The target is a cyclic nucleotide-binding domain-containing protein from Bacteroidota, and the binder is a 64-residue minibinder. Structures and outcomes here are all computed from modelled complexes, not measured, so whether any of these designs really binds is unknown.

Target sequence: MTMKIIDALRSLFSSSNQEEKPADERSYETHDKPVEMLRQLPWLSLLEEDVFQEVMAGFDCRIFPEGTTLLKEDDPDNGMFVIVSGKVKIEIRGITMNEVGAGSLIGEMSVLTGYPRSASVVAVTAVTVVWIESTTLKSIMKKSTELENSLWEFASKRFAMNLLGRKEPYSQWEQNIFIQWLASGEIKVPNENGWIDLEGKVGVLVTGTAAQHDGSTIVKSPITLTGTNYVFSKEARVFLREK

Starting binder: MMTYKELVEKLKELLESGTKEEFKKFKNDWMWQHGYGYDYVDPEDQEDVDEMFDLFAELEEKFS

The two are predicted to dock like this:
């Protein structure tokens, strides 16, 4: 008797509040991908055509209504997306940190590093995106060193921009000068002995770990590197720029 | 661009003697002019960043 009443009430709430409607409030795949816009993105623009097409085949066009939470702070990664149209806000601890629109790549670092989502991403308008699942992206990256390197280069430079931009002396630089300086940086991986040459360079550990030469301290990403004599973990990626 | 220490000091100033209008202007200027990410924080900055967020939350409540 009690279970029947509960089921009836649940049915009533579902039926009366959500009349039979087309599924237009859910995302759909039927929207055409904006291939010309996507070709212009830094991490896609230099890919060989067959690699580019494999990434395009992995993208799924989705539409989200205003107010939808696309990513939630502290959730595990499940994919990344490019905004095709509309705007999202980036929230950390309930504070709006930024608003971004078309052309923005969102969620890449969580997919690349395996770290939890660092922010919530909420639609400020209706938003059209192209979404790619983590497993699909990682599969393409395993088959294509070109894609892996291109995406890591872009993401690591944006990551290094985030860490360095509010530190002296870079906080005092004109913004376009800082961005151009940062864009000339390199992303390095350690050699078979765990070495990267840091002499005369600014270093940012983007992912992985490093042991200082004295053997006493292990540092973990994310961190700016203050020395030159580190042994890096196998998976490490380091942004480097001449001082 | 303001360092995290400078942001914390400015937010403390706003909390002590700022107006709602001054806080709104600061948020807009900070959000609009600081297009860099904030996804990951250098450990040496973590304490200042945590304090920055606490102060933002307190100001949001005060001026809600």
């Amino acid at each position: 008797m009690t279970m029947k009443i509960i089921d009836a009430l649940r049915s009533l709430f579902s039926s009366s509040n959500q009349e039979e409607k087309p599924a237009d409030e859910r995302s759909y795949e039927t929207h055409d991908k904006p291939v010309e816009m996507l070709r212009q993105l830094p991490w896609l623009s230099l890919l060989e055509e067959d690699v580019f097409q494999e990434v395009m085949a992995g993208f799924d066009c989705r539409i989200f209504p205003e107010g939808t939470t696309l990513l939630k702070e502290d959730d595990p990664d499940n994919g990344m997306f490019v905004i095709v149209s509309g705007k999202v806000k980036i929230e950390i601890r309930g504070i709006t940190m930024n608003e971004v629109g078309a052309g923005s790549l969102i969620g890449e670092m969580s997919v690349l590093t395996g770290y939890p989502r660092s922010a919530s991403v909420v639609a400020v308008t209706a938003v059209t995106v192209v979404w790619i699942e983590s497993t699909t992206l990682k599969s393409i990256m395993k088959k294509s060193t070109e894609l892996e390197n291109s995406l890591w280069e872009f993401a690591s430079k944006r990551f290094a921009m985030n860490l360095l931009g509010r530190k002296e002396p870079y906080s005092q630089w004109e913004q376009n000068i800082f961005i151009q300086w940062l864009a000339s940086g390199e992303i390095k991986v350690p050699n078979e002995n765990g070495w990267i040459d840091l002499e005369g360079k600014v270093g940012v550990l983007v992912t992985g770990t490093a042991a200082q030469h004295d053997g006493s301290t292990i540092v973990k990403s994310p961190i700016t590197l203050t020395g030159t004599n580190y042994v890096f973990s196998k998976e490490a990626r380091v942004f480097l720029r001449e001082k | 661009m303001m360092t995290y220490k400078e942001l914390v000091e400015k937010l403390k100033e706003l909390l002590e003697s700022g107006t709602k209008e001054e806080f709104k202007k600061f948020k807009n200027d900070w959000m609009w002019q600081h297009g860099y990410g904030y996804d990951y924080v250098d450990p040496e900055d973590q304490e200042d960043v945590d304090e920055m967020f606490d102060l933002f939350a307190e100001l949001e409540e005060k001026f809600s």

The starting design lays three helices and their connecting loops across a mixed surface. Its N-terminus and first helix sit around the target's R166. W30 and M31, on helix 2, cover the strand residues M97 and T96. The loop after helix 2 places Y38 on I92 and M97, and Y40 among M109, S118, F159 and P222. Then comes an acidic stretch: D42, E44 and D45 all form salt bridges with the target's K167. Farther along helix 3, D50 pairs with R93, while F53 and F56 rest on a greasy patch around I95.

## Round 1: positions 44 and 56

Two substitutions come together on helix 3: E to F at position 44 and F to Y at position 56. Predicted binding is essentially unchanged, and the starting design stays the current lead. E44 forms a salt bridge with K167; F44 gives that up and rests on I223 and T226 instead. Y56 keeps the contact F56 has with I95. The likely reading is that new nonpolar contact offsets the lost charge pair, since D42 and D45 remain near K167.

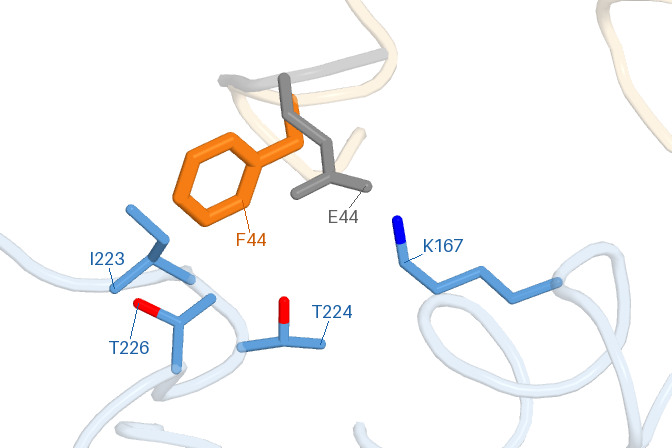
E44F beside target residues K167, I223, T224 and T226, with the old side chain in gray, the new one in orange and the target in blue. Dashes in these pictures mark polar contacts in a single prediction; the text follows the consensus of the predictions, so the two can differ.

## Round 2: positions 27 and 36

Next are K to H at position 27, on helix 2, and Y to N at position 36, in the loop that follows. The modelled interface improves, and both changes are carried forward. K27 has no steady partner on the target, whereas H27 hydrogen-bonds to the backbone of T96. Position 36 has only slight contact either way, and Y40 loses its contact with M109. The new H27 bond may help, but the pair was tested together, so neither change can claim the gain.

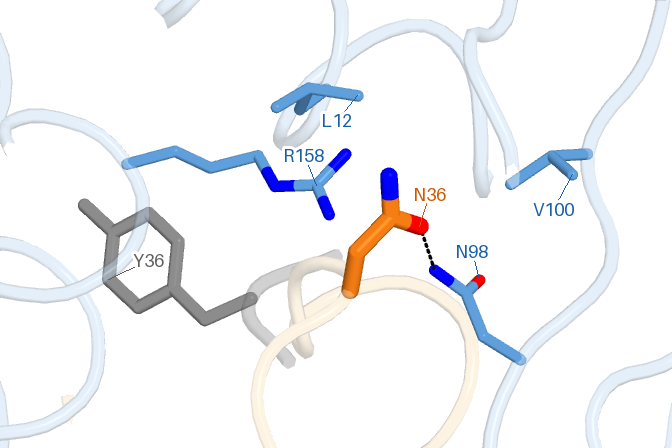
Y36N near target residues L12, N98, V100 and R158, with the old binder laid onto the new pose.

## Round 3: positions 45 and 60

Both substitutions are on helix 3: D to N at position 45 and E to R at position 60. Predicted binding is far weaker, so the lead stands. D45 has a salt bridge with K167; N45 is neutral and hardly meets it. R60 does gain a hydrogen bond to the backbone of G94, but Y40 shifts off F159 and P222 onto I92 and M97. Losing a negative charge beside a lysine probably hurts, though the two effects can't be separated.

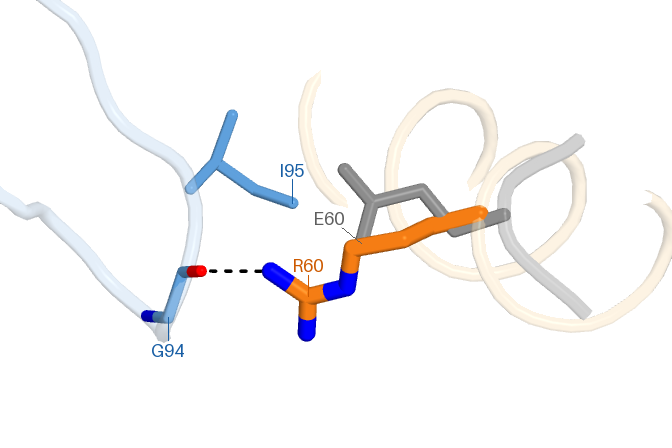
E60R beside target residues G94 and I95.

## Round 4: position 34

One substitution this time: H to N at position 34, near the end of helix 2. Predicted binding is stronger, and N34 joins the lead. H34 touches R166 by both packing and a hydrogen bond, while its backbone bonds to N98. N34 keeps the hydrogen bond to R166 and adds one to the backbone of M97. Since this change stands alone, the gain belongs to it, and a small polar side chain seems to suit this spot.

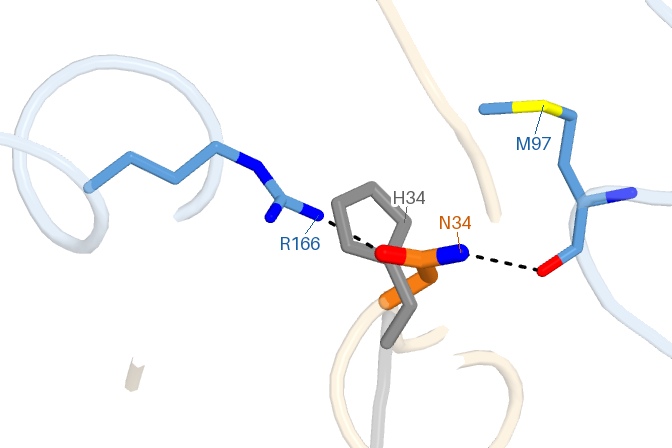
H34N beside target residues M97 and R166.

## Round 5: positions 4 and 38

Here Y becomes G at position 4, on helix 1, and Y becomes F at position 38, in the loop before helix 3. The predicted effect is strongly negative, and the lead is kept. In the lead, Y4 lies against R166 and Y38 covers I92 and M97. The model of the variant is too uncertain to say what replaces those contacts. Glycine has no side chain to offer R166, which may contribute, but the share due to each change is unknown.

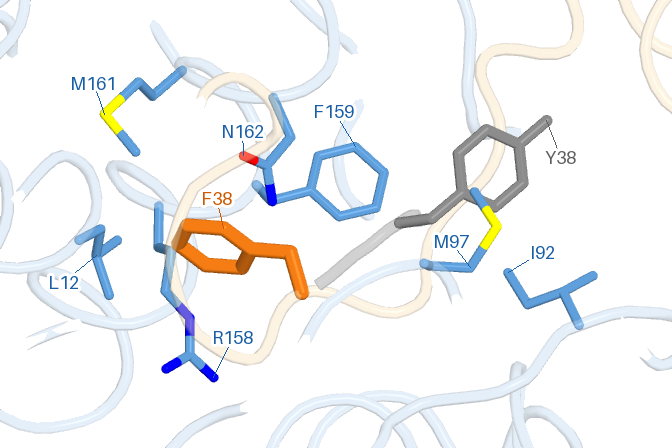
Y38F near target residues L12, I92, M97, R158, F159, M161 and N162, with the variant laid onto the earlier design's pose.

## Round 6: positions 30 and 43

This round pairs W to F at position 30, on helix 2, with P to Q at position 43, at the start of helix 3. Predicted binding is improved, and both substitutions enter the current lead. W30 sits on M97; F30 does too, and also reaches R166. P43 touches I223, while Q43 swaps that for hydrogen bonds to the backbones of K220 and P222. Glutamine's polar side chain can make bonds that proline's cannot, a plausible part of a gain the two changes share.

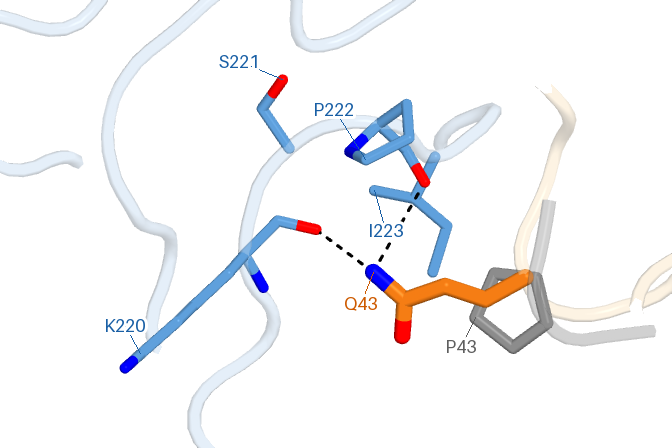
P43Q beside target residues K220, S221, P222 and I223.

## Round 7: positions 30 and 53

Now F goes to M at position 30 and F to L at position 53, on helix 3. Predicted binding holds level, so the lead is not replaced. M30 keeps M97 but drops R166. L53 stays on R93 and I95 while giving up I92 and M97. All the side chains involved are nonpolar, which may be why the smaller contact area costs so little.

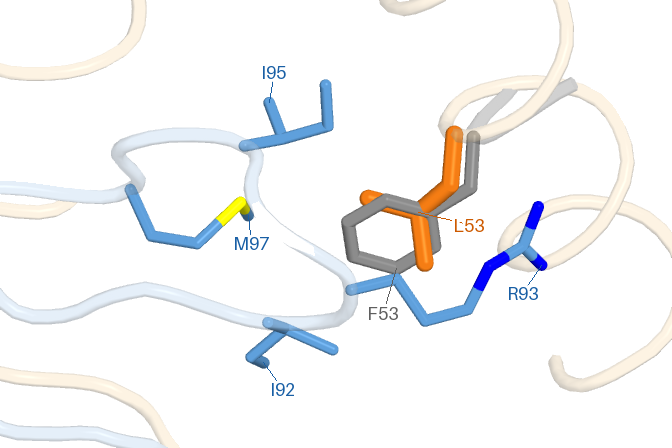
F53L beside target residues I92, R93, I95 and M97.

## Round 8: position 4

Position 4 returns, alone, with Y to W. There is no real change in predicted binding, and Y4 is retained. Both side chains lie against R166, and Y38 picks up contact with N162. One large aromatic seems to do the job about as well as another here.

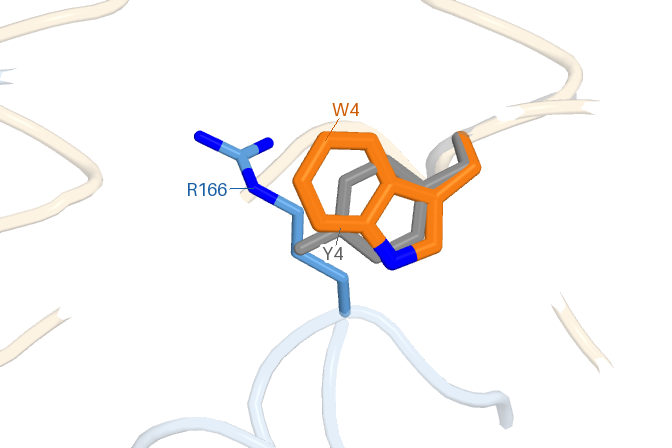
Y4W beside target residue R166.

## Round 9: positions 3 and 38

The substitutions are T to Y at position 3, in the N-terminal loop, and Y to I at position 38. The modelled interface deteriorates badly, and the lead carries on. Y3 still touches R166, as T3 does, and I38 rests on M97. What disappears is M1's hold on the target: its contacts with G165 and R166 and its backbone bond to S171. A bulkier residue at position 3 may disturb that neighbor, but losing the tyrosine at 38 could matter as well.

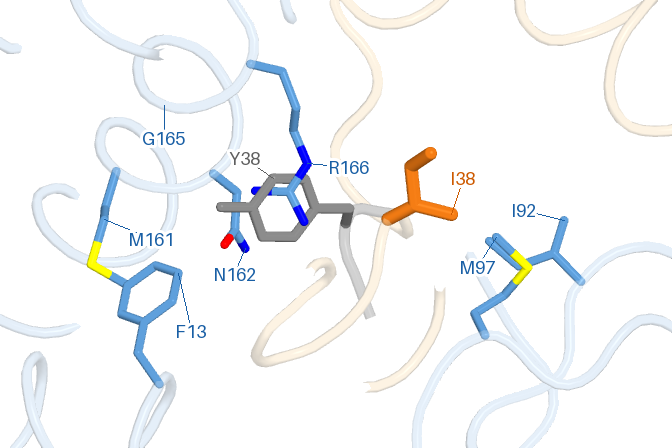
Y38I near target residues F13, I92, M97, M161, N162, G165 and R166.

## Round 10: positions 7 and 37

Two more go in together: L to D at position 7, on helix 1, and G to I at position 37, in the loop. Predicted binding is reduced, and neither is kept. On paper both gain something: D7 trades L7's packing for a salt bridge with R166, and I37 settles on N162, where G37 has little contact. Against that, F30 loses R166. The contacts alone don't explain the drop.

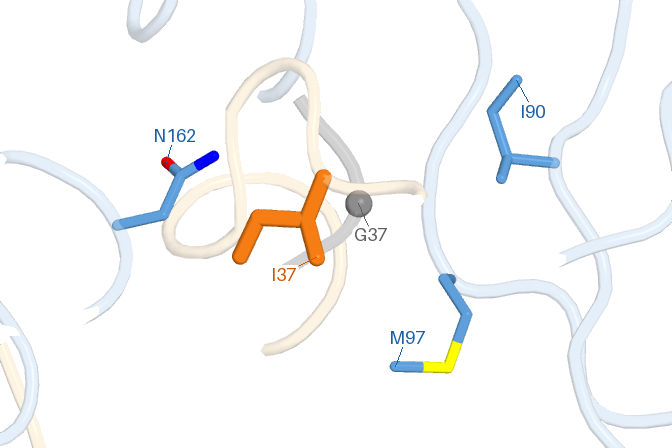
G37I beside target residues I90, M97 and N162.

## Round 11: positions 42 and 43

This pair is D to E at position 42, in the loop leading into helix 3, and Q to M at position 43. The predicted effect is negative, and the lead is unchanged. E42 keeps the salt bridge with K167 and the hydrogen bonds to T224, but no longer packs against L163, I223 or T224. M43 finds no steady partner, so the bonds to the backbones of K220 and P222 are gone. Methionine can't replace glutamine's hydrogen bonds, a likely part of the loss.

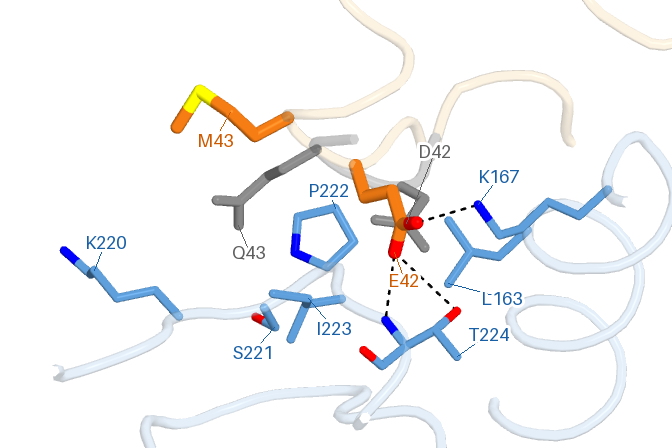
D42E and Q43M beside target residues L163, K167, K220, S221, P222, I223 and T224.

## Round 12: position 57

A single substitution, A to M at position 57 on helix 3, leaves predicted binding about where it was, and A57 stays. A57 only grazes I95; M57 packs against it, as does E60. The extra nonpolar contact brings no clear predicted benefit, perhaps because I95 is already covered by F53 and F56.

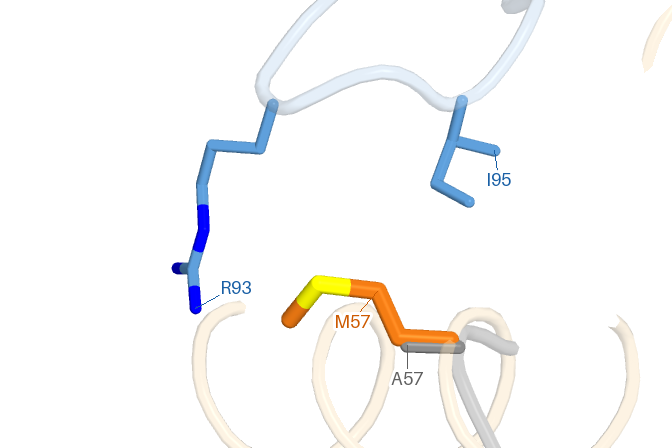
A57M beside target residues R93 and I95.

## Round 13: positions 36 and 53

N becomes D at position 36, and F to L at position 53 gets another try. Predicted binding is stronger, and both changes join the lead. N36 has a backbone-to-backbone bond with L12; D36 instead packs on V100 and hydrogen-bonds to S104. L53 again keeps R93 and I95 but not I92 or M97. The new polar contact at S104 may help, though the round doesn't isolate it.

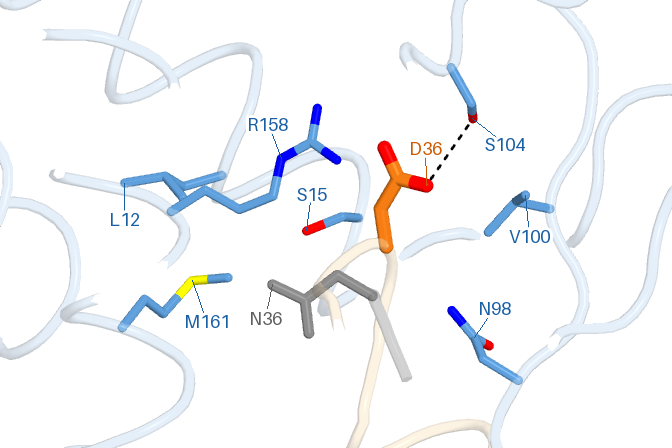
N36D near target residues L12, S15, N98, V100, S104, R158 and M161.

## Round 14: positions 30 and 53

The same two positions as in round 7 now take F to W at 30 and L to R at 53. Predicted binding is much weaker, and the lead is untouched. W30 covers I95 and M97 but not R166. R53 packs on I92 with its positive charge close to the target's R93, and D54 loses its salt bridge with R93. Like charges repel, so R53 is a reasonable suspect, without being proven the sole cause.

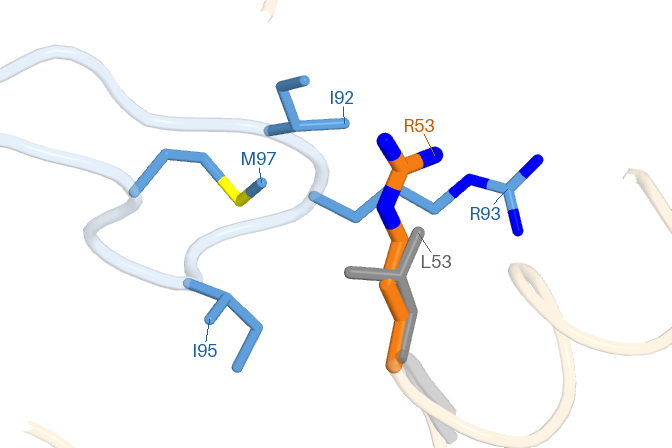
L53R beside target residues I92, R93, I95 and M97.

## Round 15: positions 3 and 36

Last come T to W at position 3 and D to A at position 36. Predicted binding is reduced, and both are dropped. W3 has only light contact with R166. A36 still reaches V100 and regains the backbone bond to L12, but the hydrogen bond to S104 is lost, as is L7's packing on R166. Alanine has no polar group in its side chain to hold S104, which may explain part of the decline.

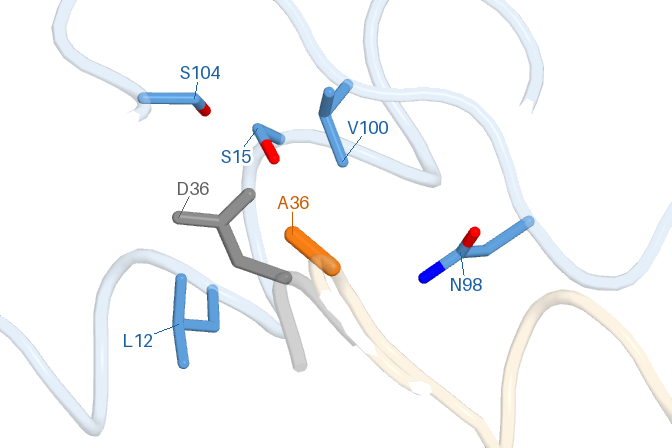
D36A near target residues L12, S15, N98, V100 and S104.

## The design that leads

The overall best is the lead from round 13. It carries K27H, W30F, H34N, Y36D, P43Q and F53L, is predicted to bind far better than the starting design, and has a confidently modelled interface.

Final binder: MMTYKELVEKLKELLESGTKEEFKKFHNDFMWQNGDGYDYVDQEDQEDVDEMLDLFAELEEKFS

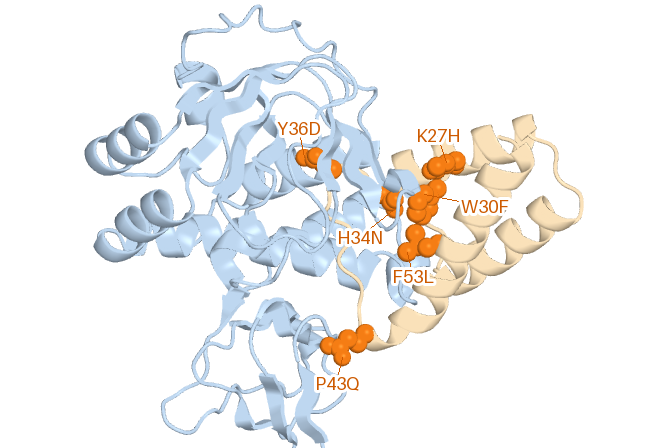
The whole final complex, with the target in pale blue, the binder in pale orange and the side chains that differ from the start as orange spheres.

## What this target wants from a binder

The predictions favor acids facing the target's basic residues. D42 and D45 meet K167, and D50 and D54 meet R93. Neutralizing D45 or putting arginine at 53 appears only in much weaker pairs, so both are best avoided. Position 44 is more forgiving.

Around R166, a large aromatic suits position 4, and asparagine at 34 has the clearest support, having been tested alone. Bulky aromatics at position 3 appear only in weaker pairs, as does aspartate at 7.

Over I95 and M97, nonpolar side chains fit positions 30 and 53. Phenylalanine or methionine seems acceptable at 30, and phenylalanine or leucine at 53; more bulk at 57 adds nothing clear. Tyrosine at 38 looks worth keeping, since both replacements come with large predicted losses, though never alone.

Finally, polar side chains that reach the target's backbone or S104 are favored: histidine at 27, glutamine at 43 and aspartate at 36. Each was tested only in company, so these are good bets, not settled rules.